A helical minibinder on a cupin domain

The starting design was a 91-residue minibinder that laid two helices against a cupin domain-containing protein from Actinomycetota.

Target sequence: MQITRSSTDTQKGPADWFTGDVYIDAVAAPAGTSTFAAAAVHFTPGARTAWHTHPHGQTIFVTEGVGLCQRENAPIEEIRPGDRVFFEPGENHWHGAAPNRFMLHIAMQQNDESGSPVTWGRHVTDEEYGDTPAGARAPAGSGTRATASSSTA

Starting design: MSEEEIIKRFAKLLLRVLARIDDPEDLEVGADIIKLLMDKEYEELPDLVKDLKEVLDSVGDDIYDISERDRERLLEIIRKYAEIIKRRRRR

Predicted complex (target, then binder):
Amino acid sequence: MQITRSSTDTQKGPADWFTGDVYIDAVAAPAGTSTFAAAAVHFTPGARTAWHTHPHGQTIFVTEGVGLCQRENAPIEEIRPGDRVFFEPGENHWHGAAPNRFMLHIAMQQNDESGSPVTWGRHVTDEEYGDTPAGARAPAGSGTRATASSSTA
Amino acid sequence: MSEEEIIKRFAKLLLRVLARIDDPEDLEVGADIIKLLMDKEYEELPDLVKDLKEVLDSVGDDIYDISERDRERLLEIIRKYAEIIKRRRRR
Repeated sequence: MQITRSSTDTQKGPADWFTGDVYIDAVAAPAGTSTFAAAAVHFTPGARTAWHTHPHGQTIFVTEGVGLCQRENAPIEEIRPGDRVFFEPGENHWHGAAPNRFMLHIAMQQNDESGSPVTWGRHVTDEEYGDTPAGARAPAGSGTRATASSSTA
Repeated sequence: MSEEEIIKRFAKLLLRVLARIDDPEDLEVGADIIKLLMDKEYEELPDLVKDLKEVLDSVGDDIYDISERDRERLLEIIRKYAEIIKRRRRR
């Protein structure tokens, strides 16, 4: 049994993999025969991952705030505390905070044979991030779905 | 505990508090304060560091179960420095 106490080891997410400010606490690292990795990921408003894939899939569990996620060729989905999302192996996707909220989730995945848990793609543009979900009309409440395109209203 | 460690505890505390609110100005200024703390750009803001230290002394070791009073004090600090933080962002 190894206990790691709450500490000041929070790290800023690299700009190569994130848009906006993202802060990461390690939760689990691969050890021995285990390839499991997990992190607590704090997204500031509007911050998000780049498009990416996981060789064995990824589970995220939302603990605080309001998030967004999207798989390639599908609408953006809102996620809230208590929600969990499983991204399939090889499924290109992104996740992050809503434009007007922070979001915290636990991310969990297995590393591949090379020890990498992820393949990073391109950043999610402001236009992609601001797209209204397919079939959406003008939002009932202002600010809960900050979209870049008012033409979708 | 070093000043850097104290400052990082505040950034972590702010991350937790700001995840539970929806006031646009508090969120914007709060995110800027967290960035300033994590990027170690607080040397020119000794009063901010002093105010944060006073709250940390009240919170103690358990930043995961803070009182409503201490949460309100953090929001008061965000609002107190809002003008200064906004000016720094404009450069």

The binder's L15, L18, L27, A31 and I34 gathered around the target's F102, while its L15, I34 and M38 covered the target's Y23. The backbone of binder A19 and I21 hydrogen-bonded to target G65 and R101. Salt bridges ringed this core, joining binder K12 to target D25, R20 to target E64, K35 to target D21, and D39 to the target's own K12.

All structures and binding effects described here, however plausible, were computed and never measured. Each mutant was compared with the parent, meaning the best design up to that point.

The first mutant combined L15M, A19I and D22H, and predicted binding was essentially unaffected. Binder M15 kept the target's Y23 and H42 but let go of F102, which I19 now reached, along with M103. I19 also gave up the backbone hydrogen bond to target G65, while H22 gained a hydrogen bond to R101. Gains and losses may have cancelled, and the parent was retained.

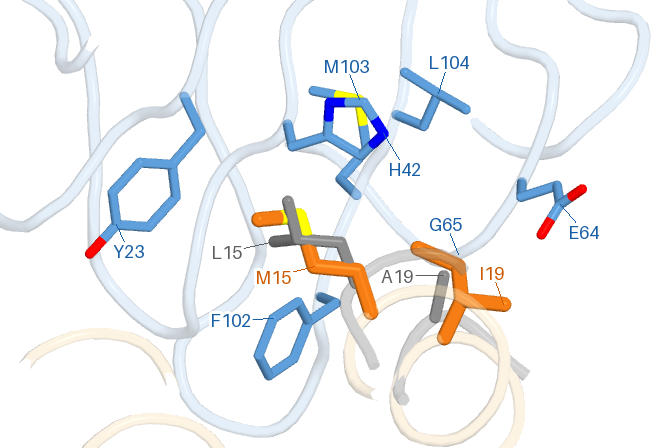
A19I and L15M near target Y23, H42, E64 and F102, with old side chains gray, new ones orange and target residues blue. Each close-up shows one of several predicted models, with close polar atoms joined by dashes; the text counts only contacts that most of the models share.

For predicted binding, E5F, R9M and L15H together were detrimental. On the first helix, F5 settled against target T8 and M9 shifted from T8 to S6. H15 lost the target's Y23 and lay among H42, F43, F102 and L104. A polar ring may have suited this greasy pocket less well than leucine or methionine, although the swap was not tested alone.

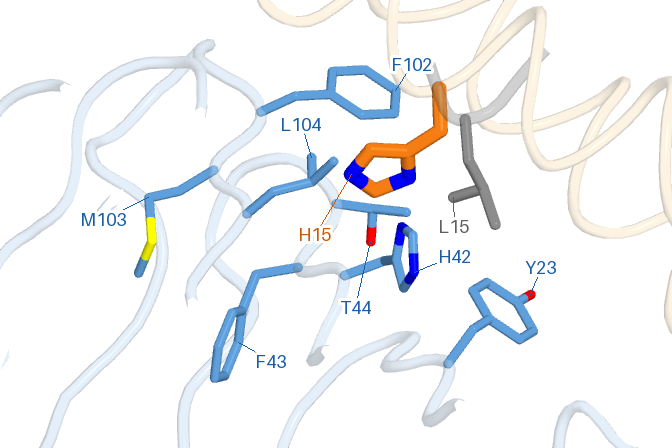
L15H among target Y23, H42, F43, F102 and L104.

With L18N, I21T and A31R, binding was expected to fall far below the parent's. The contacts hardly changed: N18 still met target F102, R31 still met T44 and F102, and T21 kept the backbone bond to R101. The likely cost lay in chemistry, since an amide and a long charged side chain now bordered a phenyl ring that offered neither a good polar partner.

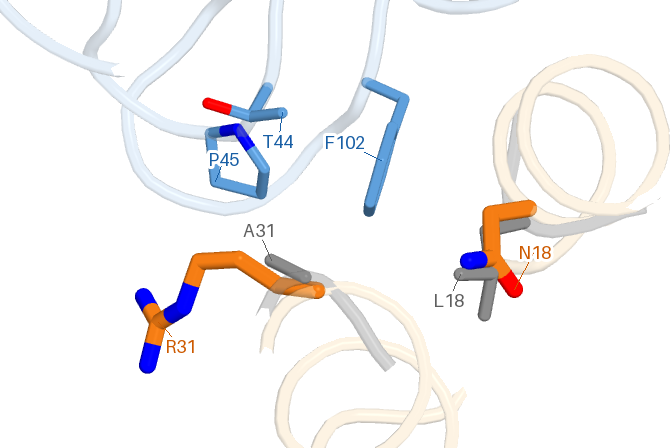
A31R and L18N beside target T44, P45 and F102.

One would expect the mutant with R20H, M38S and D39N to bind more weakly than the parent. H20 exchanged the salt bridge to target E64 for a hydrogen bond, and N39 lost the one to target K12. The short S38 left target T10 and only grazed Y23. Binder R16 picked up a bridge to E64, apparently too little to offset the thinner packing and lost charge pairs.

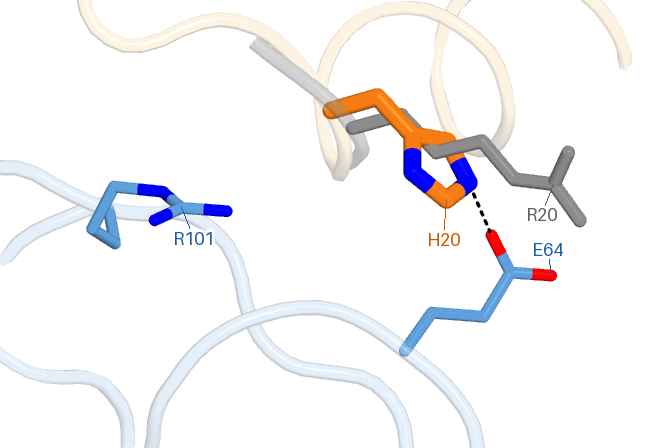
R20H near target E64 and R101.

The mutant carrying K8Y, A19R and D39Y engaged the target far less strongly in the prediction. Y8 stayed against target T8, and Y39 rested on target K12 without a salt bridge. R19 touched the target's E64 and L104 but lost the backbone bonds to both G65 and R101. A long side chain here may have prevented the close approach those bonds required.

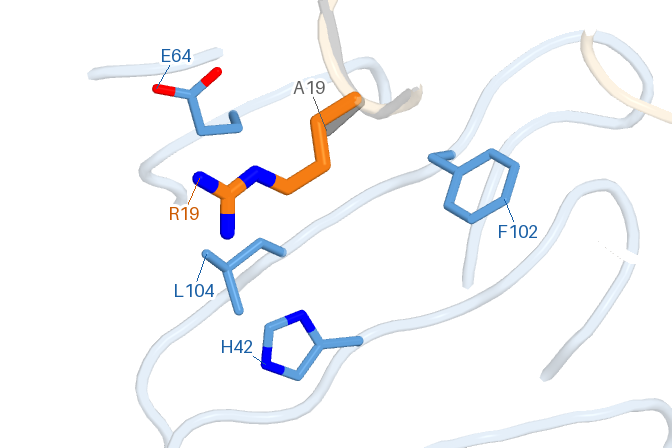
A19R near target H42, E64, F102 and L104.

Next came A19W, L27E and K35N, which greatly diminished predicted binding. No reliable bound arrangement emerged, so the new contacts could not be read. In the parent, A19 had fitted closely against target E64 and G65, L27 had touched F102, and K35 had paired with D21. Crowding by tryptophan, a charge beside the phenyl ring and the missing salt bridge were all possible causes.

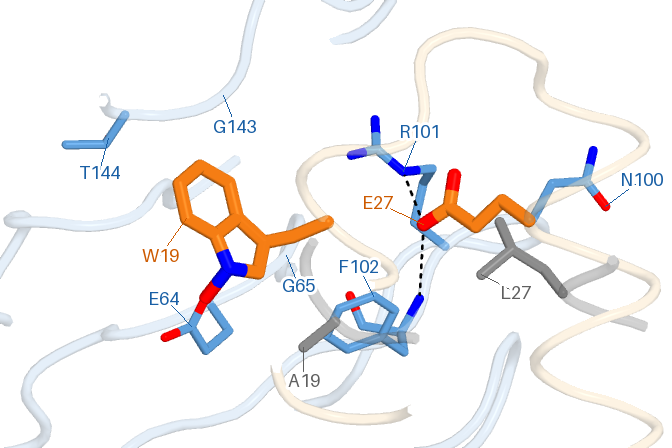
A19W and L27E near target E64, G65, R101 and F102.

The swaps L18V, K35M and M38L were strongly detrimental to predicted binding, and the binder's placement was again uncertain. All the new side chains were hydrophobic, but valine had less reach than the leucine that had met target F102, and leucine was shaped differently from the methionine over Y23. Methionine at binder position 35 also lacked the charge that had matched target D21.

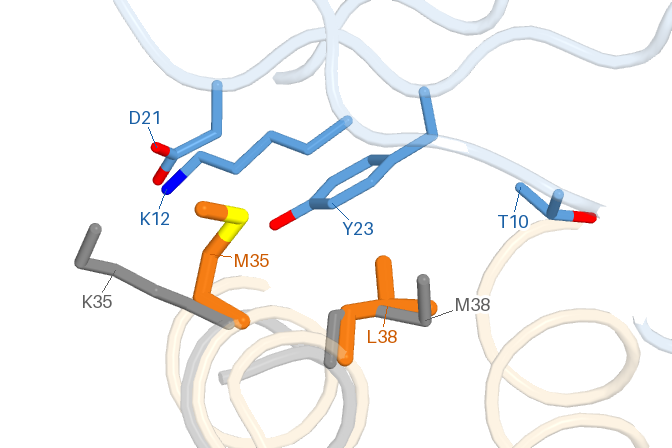
K35M and M38L, laid onto the earlier design's pose, near target T10, K12, D21 and Y23.

Once R9N, I21Q and L27E were introduced, binding was expected to decrease. E27 found a salt bridge to target R101 and a hydrogen bond to the backbone of F102. However, Q21 lost the backbone bond to R101, N9 left target T8, and binder K8 and K12 lost their hold on target T8 and S7. The new polar contacts seemed not to repay this loosening.

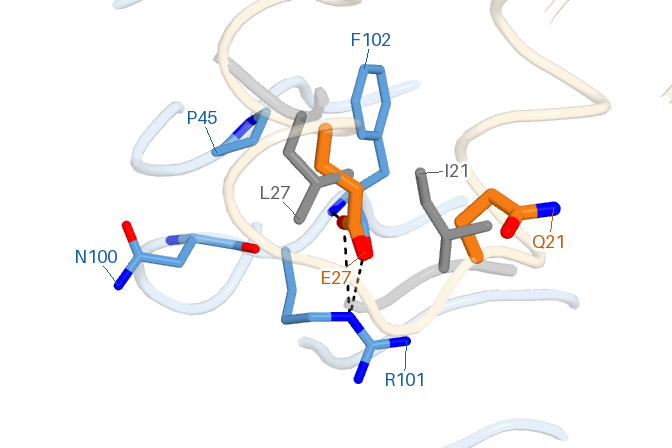
L27E and I21Q around target N100, R101 and F102.

One would expect the D22E, L27F and K35Y mutant to bind far more weakly than the parent. It could not be placed on the target with confidence. E22 merely lengthened an acid that had skimmed target R101, whereas F27 added bulk beside F102 and Y35 removed the partner of target D21. The latter two seemed likelier culprits, and this was another collapse to accompany the replacement of binder K35.

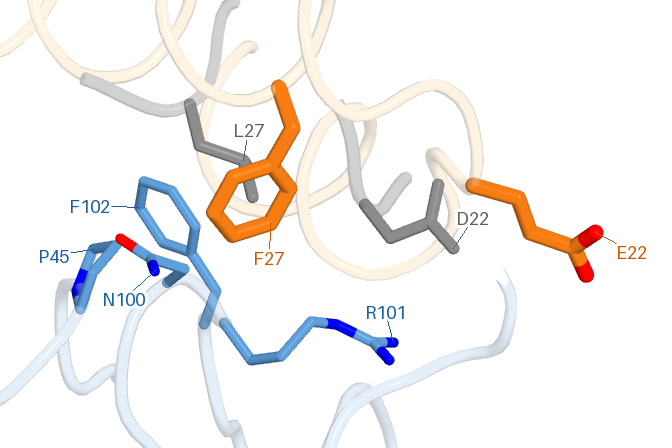
L27F and D22E near target P45, R101 and F102.

The mutant with K12H, L18W and A19T engaged the target much less strongly in the model, and it too lacked a dependable pose. Binder K12 had bonded to the backbone of target S7 and paired with D25, tasks for which histidine is short and mostly uncharged. W18 and T19 simultaneously enlarged the side chains facing target F102 and E64, so the blame could not be apportioned.

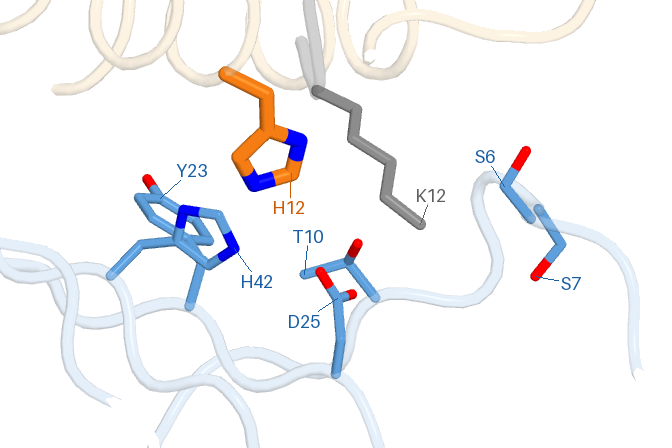
K12H near target S6, S7, Y23 and D25.

The following mutant carried E5D, I21V and D39N, which left predicted binding about where it was. D5 gained a hydrogen bond to target T8, and V21 preserved the backbone bond to R101. N39 lost its steady contact with the target, suggesting that the bridge to target K12 was dispensable, at least in this company. The parent was kept.

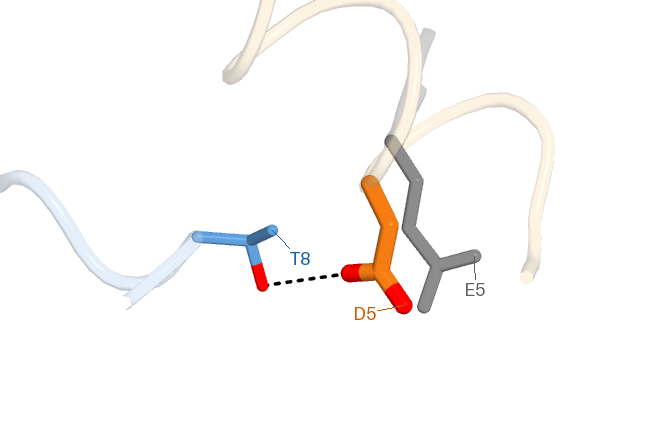
E5D beside target T8.

For predicted binding, E5G, I21S and L27A were beneficial, and this mutant became the parent. G5 remained marginal at target T8, S21 kept the backbone bond to R101, and A27 still reached F102. Binder P24 now rested against target N100. Smaller side chains may have let this end of the binder nestle against the target's loop, though no single swap could be credited.

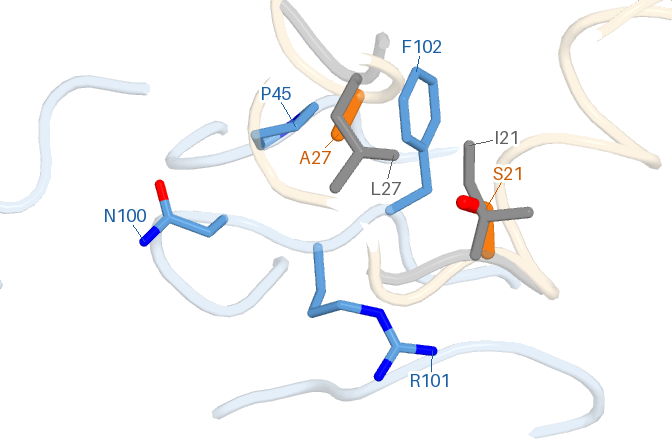
L27A and I21S beside target N100, R101 and F102.

With S21D, D22Y and E28F, binding was expected to stay level with the new parent's. D21 of the binder maintained the backbone bond to target R101, and Y22 lay against that arginine. F28 reached target P45 and N100, where glutamate had made no lasting contact. The added aromatic surface brought no clear gain, perhaps because it lay at the exposed rim, and the swaps were dropped.

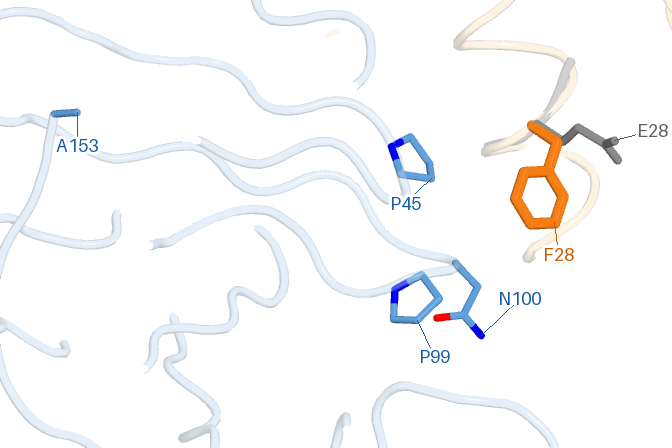
E28F near target P45, P99 and N100.

One would expect R9Q, L18I and R20H to make the binder hold the target far more weakly. Q9 only brushed target S7, I18 still touched F102, and H20 met E64 without a salt bridge. The backbone bonds from binder A19 to target G65 and from S21 to R101 both vanished. Isoleucine branches closer to the backbone than leucine and may have unseated the helix end, though H20 could also have contributed.

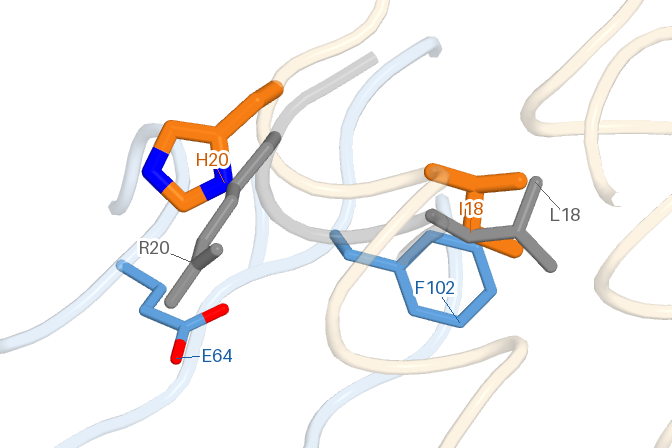
R20H and L18I near target E64 and F102.

The R16L, D22E and L45Y mutant engaged the target more strongly in the prediction and became the parent. L16 lightly touched target H42, where arginine had held no steady contact. E22 skimmed target R101 just as aspartate had, and the loop residue Y45, like the leucine before it, made no lasting contact. These small differences did not explain the improvement.

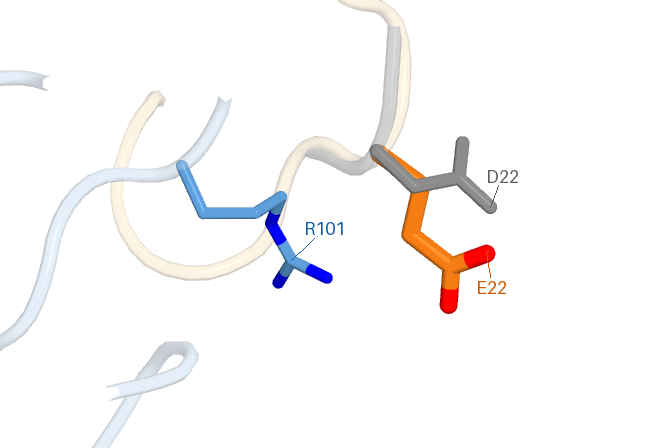
D22E beside target R101.

Next came E28R, Y64D and D65N, which made no appreciable difference to predicted binding. Binder D64 formed a hydrogen bond to target S6, which tyrosine had only brushed. Positions 28 and 65 of the binder had no steady partner before or after. Such peripheral sites appeared tolerant of changes in charge, and the parent stood.

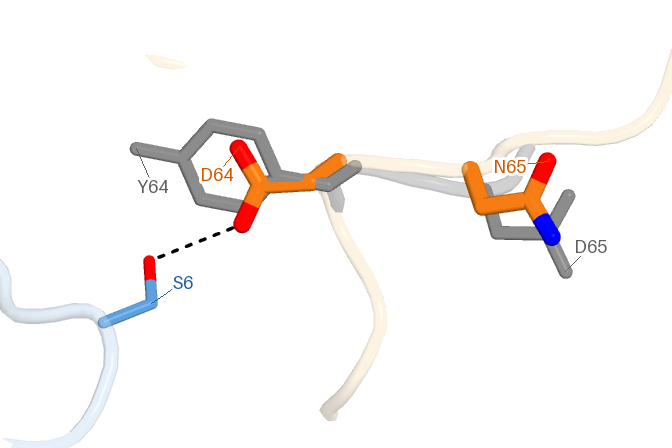
Y64D and D65N near target S6.

For predicted binding, R9S, L16Y and I34M were detrimental. S9 lost target T8, and Y16 lost the light touch on H42. M34 kept the target's Y23 but no longer reached F102, and the neighbouring binder K35 lost its salt bridge to target D21. Isoleucine, spanning both aromatic rings, may have steadied the second helix better than the flexible methionine.

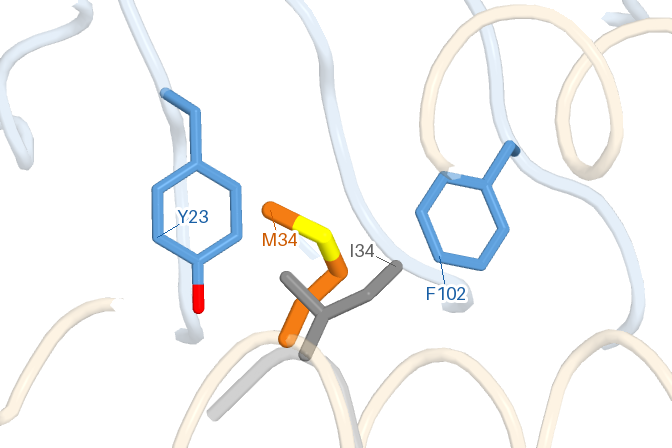
I34M beside target Y23 and F102.

With K8G, A27F and D39N, binding was expected to drop far below the parent's. G8 gave up the hydrogen bond to the backbone of target T10 and most of the contact with T8, while N39 lost the bridge to target K12. F27 touched target N100, R101 and F102, but binder P24 came off N100 and A31 came off F102. The ring may have acted as a wedge, with glycine perhaps also weakening the first helix.

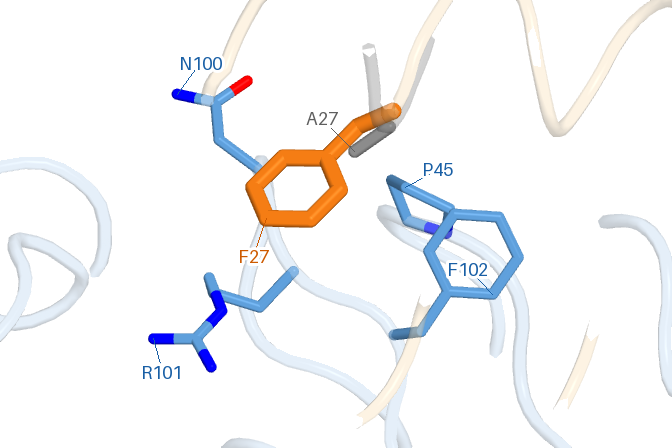
A27F against target N100, R101 and F102.

The best design overall was therefore the parent carrying E5G, R16L, I21S, D22E, L27A and L45Y. It was predicted to bind far better than the starting design, with a confidently modelled interface.

Final design: MSEEGIIKRFAKLLLLVLARSEDPEDAEVGADIIKLLMDKEYEEYPDLVKDLKEVLDSVGDDIYDISERDRERLLEIIRKYAEIIKRRRRR

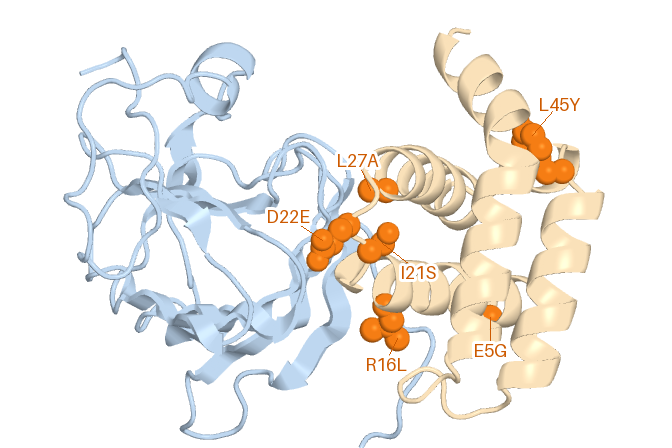
The whole final complex, with the target pale blue, the binder pale orange and side chains that differ from the start as orange spheres.

Because swaps always came in groups, the lessons for single positions remained inferences. The predictions favored a snug hydrophobic cover over the target's F102 and Y23, supplied by binder L15, L18, A27, A31, I34 and M38. Every mutant that replaced L18 fared far worse, even with valine or isoleucine. Methionine was tolerated at position 15, and alanine at 27 accompanied a gain, whereas mutants with phenylalanine there, or with polar or charged residues in this core, all lost ground.

The predictions also favored keeping the binder's backbone close to target G65 and R101. Alanine suited position 19, and isoleucine was tolerated, but arginine, tryptophan and threonine appeared only in much poorer mutants. Position 21, bonding through its backbone, accepted serine, valine or aspartate.

Around the core, the predictions favored lysine at binder position 35 for target D21, lysine at 12 for target D25, and arginine over histidine at 20, beside target E64. Long basic residues at 8 and 9, against target T8, were also best retained, while the bridge from binder D39 seemed more negotiable. Extra contacts at the rim offered little, and bulk that disturbed the fit around target F102 was the thing to avoid.